Editing a Minibinder Against the Recombination Protein RecR

The target is RecR from Desulfurella, possibly a single domain of it: MIKSIENLVESITKLPGIGQKSALRYALWLINNPQDAKEISKSIETALHLKKCKICANLCESDICDICLDENRDKSTICVVETIETLLNLEPQHIYNGVYFVLWGLISPIEGIYANDLGLEKLKENAALANEIILMLDDSIEGNLTAQYIIEMLPKDIKITKPASGIPVGYNIDSLDKLTLQKAFQNRVPY

The starting binder has 64 residues: QKEEEEEDKKRLERLEELIIELVKMIEEYVEKNGGKNDRIFEQMMELLLILYMAFVRLEEKINQ

Predicted starting complex, target first:
């Protein structure tokens, strides 16, 4: 097989859920569609320059994301999410006018992930003037450990809420359909 | 006030369940790693202490 095709197939195979057969199909498609391939390559390069917002760790092109810069946002309500996917699923629904904090993980002692790996000191700083913290975390061991740690590090007079129940135990927030996520958020309950 | 006490009792039950689950996680880790007293074990024990102290404070609140 031609070396450049081999290298392209190997690179594409690095993507989760992509096997050799699919990677070869995608590689040949890219070679036969050079303008689209160039656009894909440019889009990848541009996306690699994304940064984490210095306030909330959301992805953004500058030092501070558009949500944190938005003067119309309620900065006293903070929605804590594990992943950017939860933010991207919730934000387009226009049902939330507060700000976010993205953890990029959960406390997992076995994986060696602890509180200082999640930027929780920054969350504590952001929460100093907050009225509500919404914990949009999985109903898993790691999600519950993280939630309880956050509760213990925050002032006791802050309102702390979680998504409404009705979701099966152990369910992943990011696997919820759009309407189910919206209802869980709108009907959130005290933690 | 009755509603607040009922909610606190539910929180106490959830916290107790979480403590039990963390203890099981620690036991499994110790069994797999030959009882080593390493950094991961220390972090789990620290987290367990945090949960236990939260449990005690909430239990005291309910019993007042």

Two binder helices, joined by a loop, lie against the site. There the target presents a largely nonpolar patch formed by Ile107, Pro109, Ile110 and Tyr114, along with a helix bearing Ile141, Asn144, Leu145, Gln148, Tyr149, Ile151 and Glu152. Its Lys162, Pro190 and Tyr191 lie in loops. All structures and outcomes here are computed, and none has been measured. Each candidate is made from the baseline, the best design so far, and compared with it.

1. The first candidate combines p.Met25His and p.Tyr29Met in binder helix 1. Met25 rests against target Pro109 and Ile110, while Tyr29 has no consistent partner. The pair scores far below the baseline and is discarded. No reliable binding arrangement emerges, so new contacts cannot be read. Polar histidine may suit the nonpolar patch less well than methionine, but either edit could be responsible.

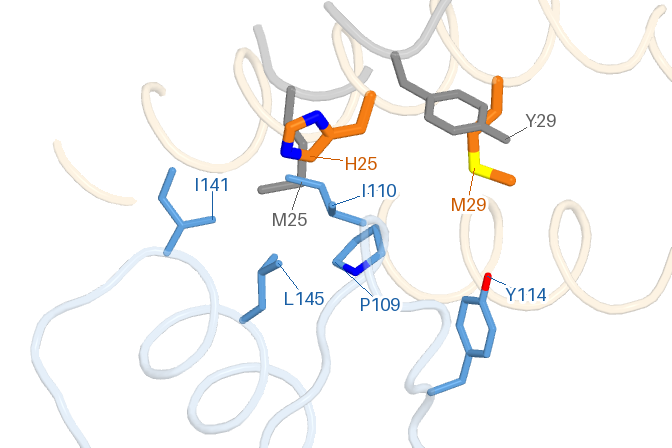
The sites of p.Met25His and p.Tyr29Met near target Pro109, Ile110, Tyr114, Ile141 and Leu145, with old side chains in gray, new ones in orange and target residues in blue. These views use one predicted model apiece and draw its polar contacts as dashes; a bond that most other predictions lack is treated as absent in the text.

2. The edit p.Ile40Val shortens a helix 2 side chain that only grazes target Pro109 and Ile110. It is predicted to stabilize the complex greatly, and Val40 enters the baseline. Although one carbon smaller, valine packs against both target residues. The likely explanation is fit: a compact branched group may let the helix settle more snugly onto the patch.

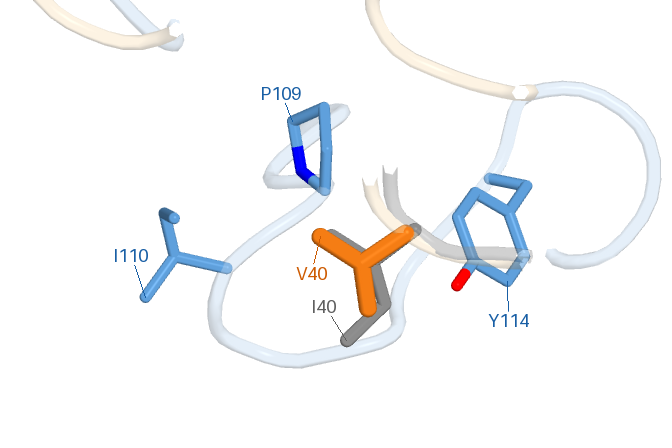
The edit p.Ile40Val beside target Pro109, Ile110 and Tyr114.

3. Next come p.Arg11Ile and p.Arg39Tyr. Arg11, in helix 1, lies against target Tyr191 and hydrogen-bonds to its backbone; Arg39, in helix 2, leans on target Tyr114. The edits are expected to hurt badly, and neither is kept. The binder adopts a different pose in which neither new residue holds a contact. Isoleucine lacks arginine's reach and side-chain hydrogen-bond donors, which may contribute to the loss.

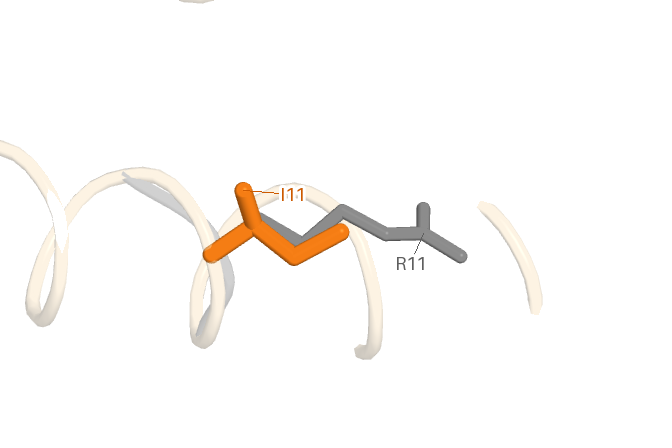
The edit p.Arg11Ile, with the old and new binders overlaid.

4. This candidate carries p.Glu7Gln and p.Arg57Phe. Glu7, in helix 1, brushes target Pro190. Arg57, in helix 2, forms a salt bridge with target Glu152 but also sits near the like charge of target Lys156. The result falls far below the baseline, which stands. Gln7 packs against Pro190, but Phe57 finds no partner. Elsewhere, binder Arg11 loses its hydrogen bond to target Tyr191, and binder Val40 loses target Pro109. The salt bridge may be worth more than relief from the nearby repulsion, though the edits are not separated.

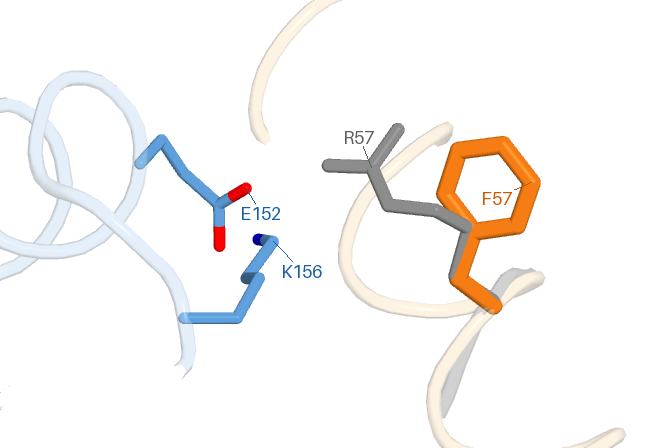
The edit p.Arg57Phe near target Glu152 and Lys156.

5. The edits p.Leu15Ala and p.Arg39Met replace a helix 1 leucine lying on target Gln148 and the arginine lying on target Tyr114. Together they are predicted to destabilize the complex severely and are dropped. Met39 preserves the Tyr114 contact, but Ala15 holds none, the pose shifts, and binder Leu18 leaves target Leu145. Alanine may be too small to support helix 1 here, although losing the charge at position 39 could also matter.

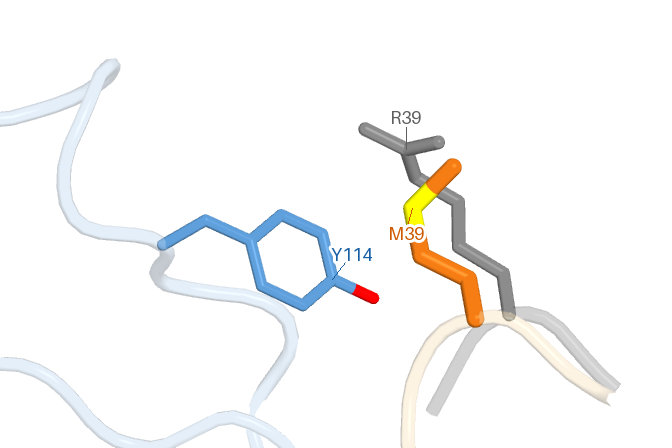
The edit p.Arg39Met beside target Tyr114.

6. The single edit p.Arg14Asn removes a positive charge in helix 1 that sits near target Lys162, also positive. It scores far below the baseline, so Arg14 stays. Asn14 has no lasting contact, and binder Val40 loses target Ile110. These contacts do not readily explain so large a drop. Arg14 does hydrogen-bond to the target Tyr191 backbone in the starting model, so its reach may matter, as may arginine's greater tendency to form helices.

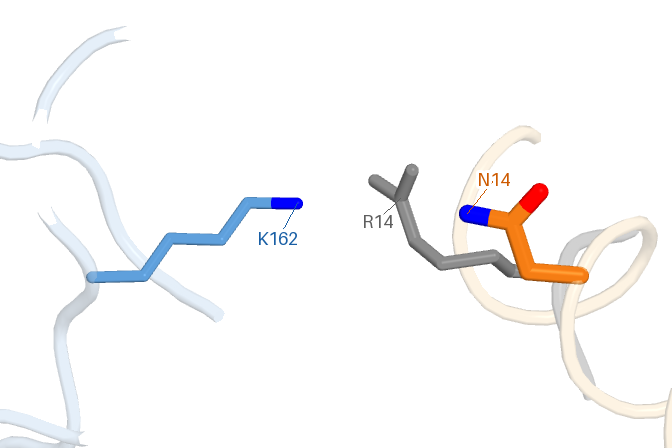
The edit p.Arg14Asn near target Lys162.

7. Aromatic rings enter both helices with p.Glu21Phe and p.Arg57Tyr. Glu21 lightly touches target Ile141, and Arg57 pairs with target Glu152, near Lys156. A heavy loss of stability is predicted, and the baseline is unchanged. The model gives no dependable pose. As in candidate 4, a neutral ring at position 57 cannot form the salt bridge, but the bulk of Phe21 is another possible cause.

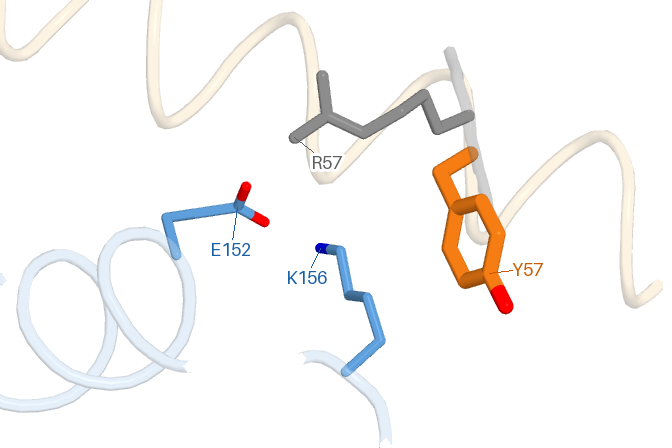
The edit p.Arg57Tyr near target Glu152 and Lys156.

8. The edits p.Leu18Lys and p.Leu47Asp put charges in place of leucines. Leu18, in helix 1, packs against target Asn144, Leu145 and Gln148; Leu47, in helix 2, meets target Ile107. This candidate scores below the baseline and is set aside. The binder sits differently, with neither new side chain engaged. Burying a charge means stripping away its water, a cost these largely nonpolar surroundings probably cannot repay.

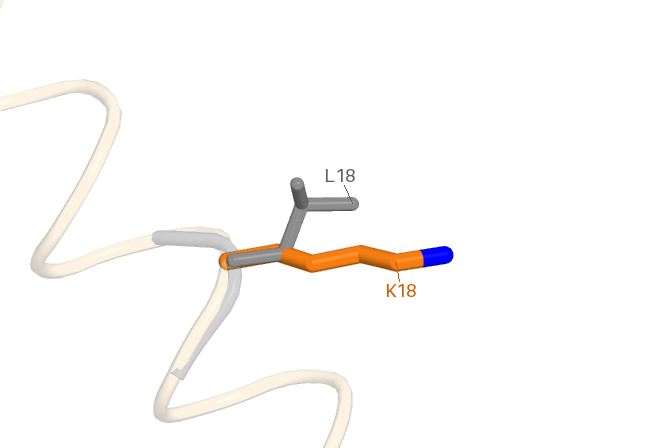
The edit p.Leu18Lys, with the old and new binders overlaid.

9. Here p.Lys24Gln accompanies p.Gln43Glu. Lys24, in helix 1, has no regular target contact, while Gln43, in helix 2, rests on target Tyr114. The pair is expected to help, and both edits join Val40 in the baseline. Gln24 remains unengaged, whereas Glu43 keeps Tyr114 and adds target Pro109. That packing may explain the gain, but both edits also make the binder more negative, and neither is tested alone.

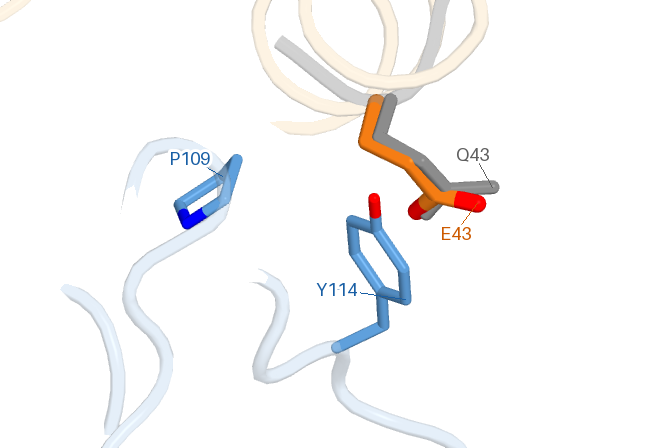
The edit p.Gln43Glu beside target Pro109 and Tyr114.

10. The edit p.Asn37Gly removes a side chain from the binder's connecting loop, where it makes no stable target contact. The candidate scores about level with the baseline, and Asn37 is retained. Gly37 is likewise out of contact, suggesting that the interface depends little on this side chain.

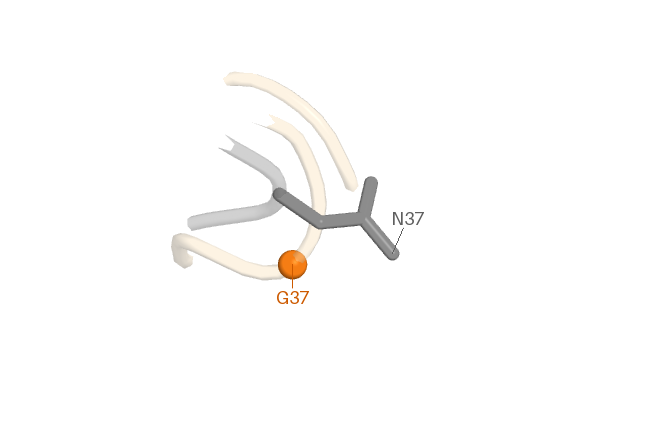
The edit p.Asn37Gly in the binder's loop.

11. With p.Leu22Tyr, a larger ring replaces a helix 1 leucine that touches target Leu145. The edit is predicted to destabilize the complex and is not adopted. Tyr22 reaches both Ile141 and Leu145 on the target. Binder Met44 gains target Ile110 and binder Leu51 gains Leu145, while binder Leu18 loses target Gln148. Added contacts evidently need not mean a better fit; the ring may crowd its neighbors or place its hydroxyl unfavorably.

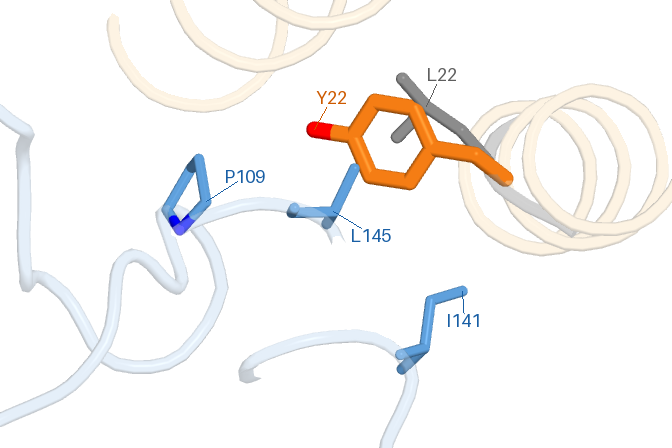
The edit p.Leu22Tyr near target Pro109, Ile141 and Leu145.

12. The edit p.Glu6Tyr alters a residue early in helix 1 that has no persistent partner on the target. Predicted stability is essentially unchanged, and the baseline keeps Glu6. Tyr6 finds no partner either, so the ring presumably adds nothing to the interface.

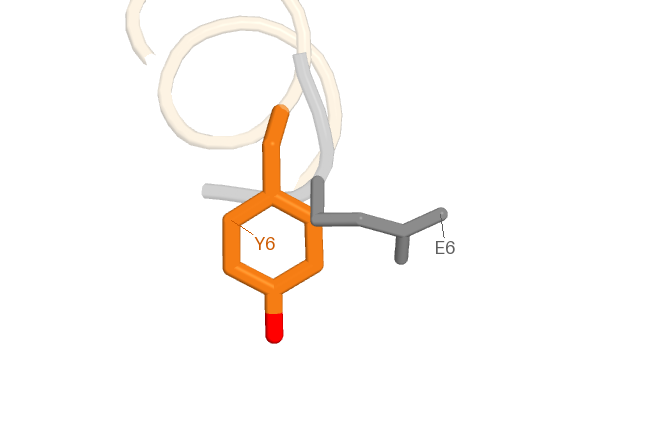
The edit p.Glu6Tyr in binder helix 1.

13. Helix 2 receives p.Arg39Glu and p.Ala54Arg. Arg39 lies on target Tyr114, and Ala54 on target Glu152. This combination is expected to hurt substantially and is discarded. The pose changes, leaving both new residues without firm contacts. Reversing the charge at position 39, one helical turn from binder Glu43, could be disruptive, but this candidate alone cannot assign the blame.

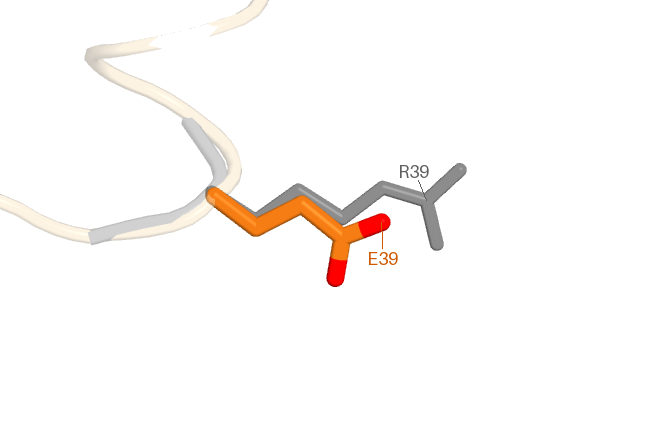
The edit p.Arg39Glu, with the old and new binders overlaid.

14. Now p.Ala54Arg is paired with p.Ile50Met, also in helix 2. Ile50 contacts target Tyr149 and Glu152, and Ala54 contacts Glu152. The candidate scores above the baseline, and both edits are carried forward. Met50 keeps isoleucine's partners and adds target Gln148. Arg54 hydrogen-bonds to Gln148, packs against target Ile151 and Glu152, and forms a salt bridge with Glu152, although binder Leu18 loses Gln148. Long, flexible side chains appear to suit this partly polar surface, but the credit cannot be divided. Since Arg54 is accommodated here, suspicion in candidate 13 falls on Glu39, unless Arg54 needs Met50.

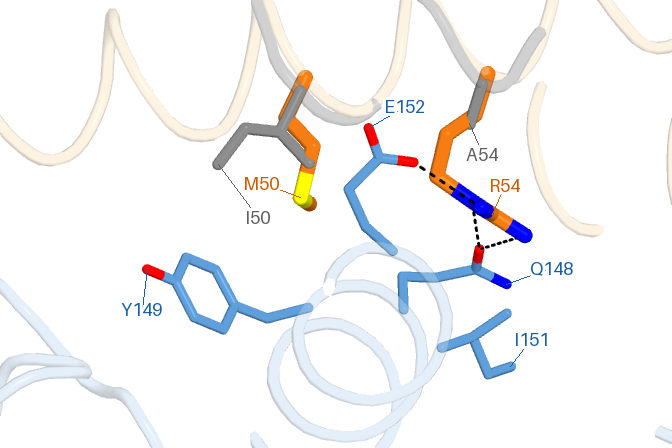
The edits p.Ile50Met and p.Ala54Arg beside target Gln148, Tyr149, Ile151 and Glu152.

15. This candidate joins p.Leu18Lys with p.Leu51Ile. Leu18 now lies against target Ile141, Asn144 and Leu145, and Leu51, in helix 2, against target Gln148. The edits are predicted to destabilize the complex sharply, so both leucines remain. In the altered pose, neither Lys18 nor Ile51 maintains a contact. The echo of candidate 8 suggests that lysine suits position 18 poorly, though isoleucine's different branching may also contribute.

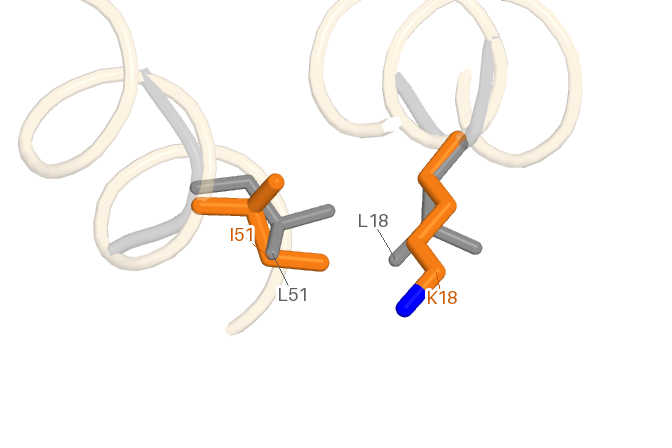
The edits p.Leu18Lys and p.Leu51Ile, with the old and new binders overlaid.

The best design is candidate 14, carrying p.Lys24Gln, p.Ile40Val, p.Gln43Glu, p.Ile50Met and p.Ala54Arg. It scores far above the starting binder, and its interface is predicted with confidence.

Its sequence is: QKEEEEEDKKRLERLEELIIELVQMIEEYVEKNGGKNDRVFEEMMELLLMLYMRFVRLEEKINQ

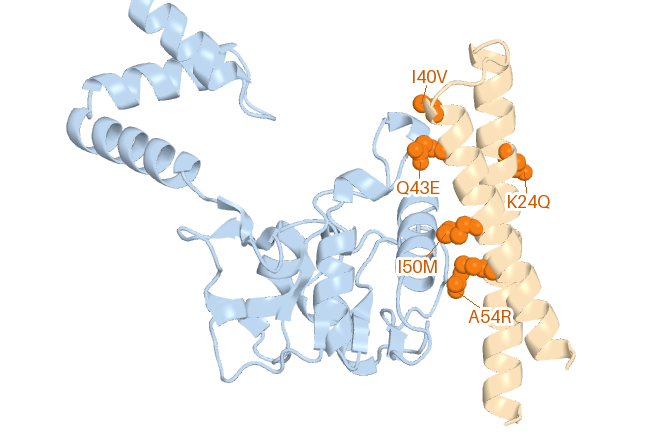
The final complex, with the target in pale blue, the binder in pale orange and side chains that differ from the start as orange spheres.

Against this target, the predictions favor a closely fitted nonpolar center with long polar side chains around it. On the target's Ile107, Pro109 and Ile110, they favor compact Val40, the clearest single gain, alongside binder Met25, Met44 and Leu47. Along the target helix, they favor leucines at binder positions 15, 18, 22 and 51, and flexible Met50. Around this center, the preferred design places Arg39 and Glu43 on target Tyr114, Arg54 and Arg57 against target Glu152, and Arg11 and Arg14 at the backbone of target Tyr191. Binder positions 6 and 37 appear indifferent to the edits tried.

The predictions argue directly against asparagine at binder position 14 and tyrosine at 22. On the weaker evidence of paired edits, they also discourage charges at 18 and 47, alanine at 15, histidine at 25, and giving up the arginines at 11, 39 and 57.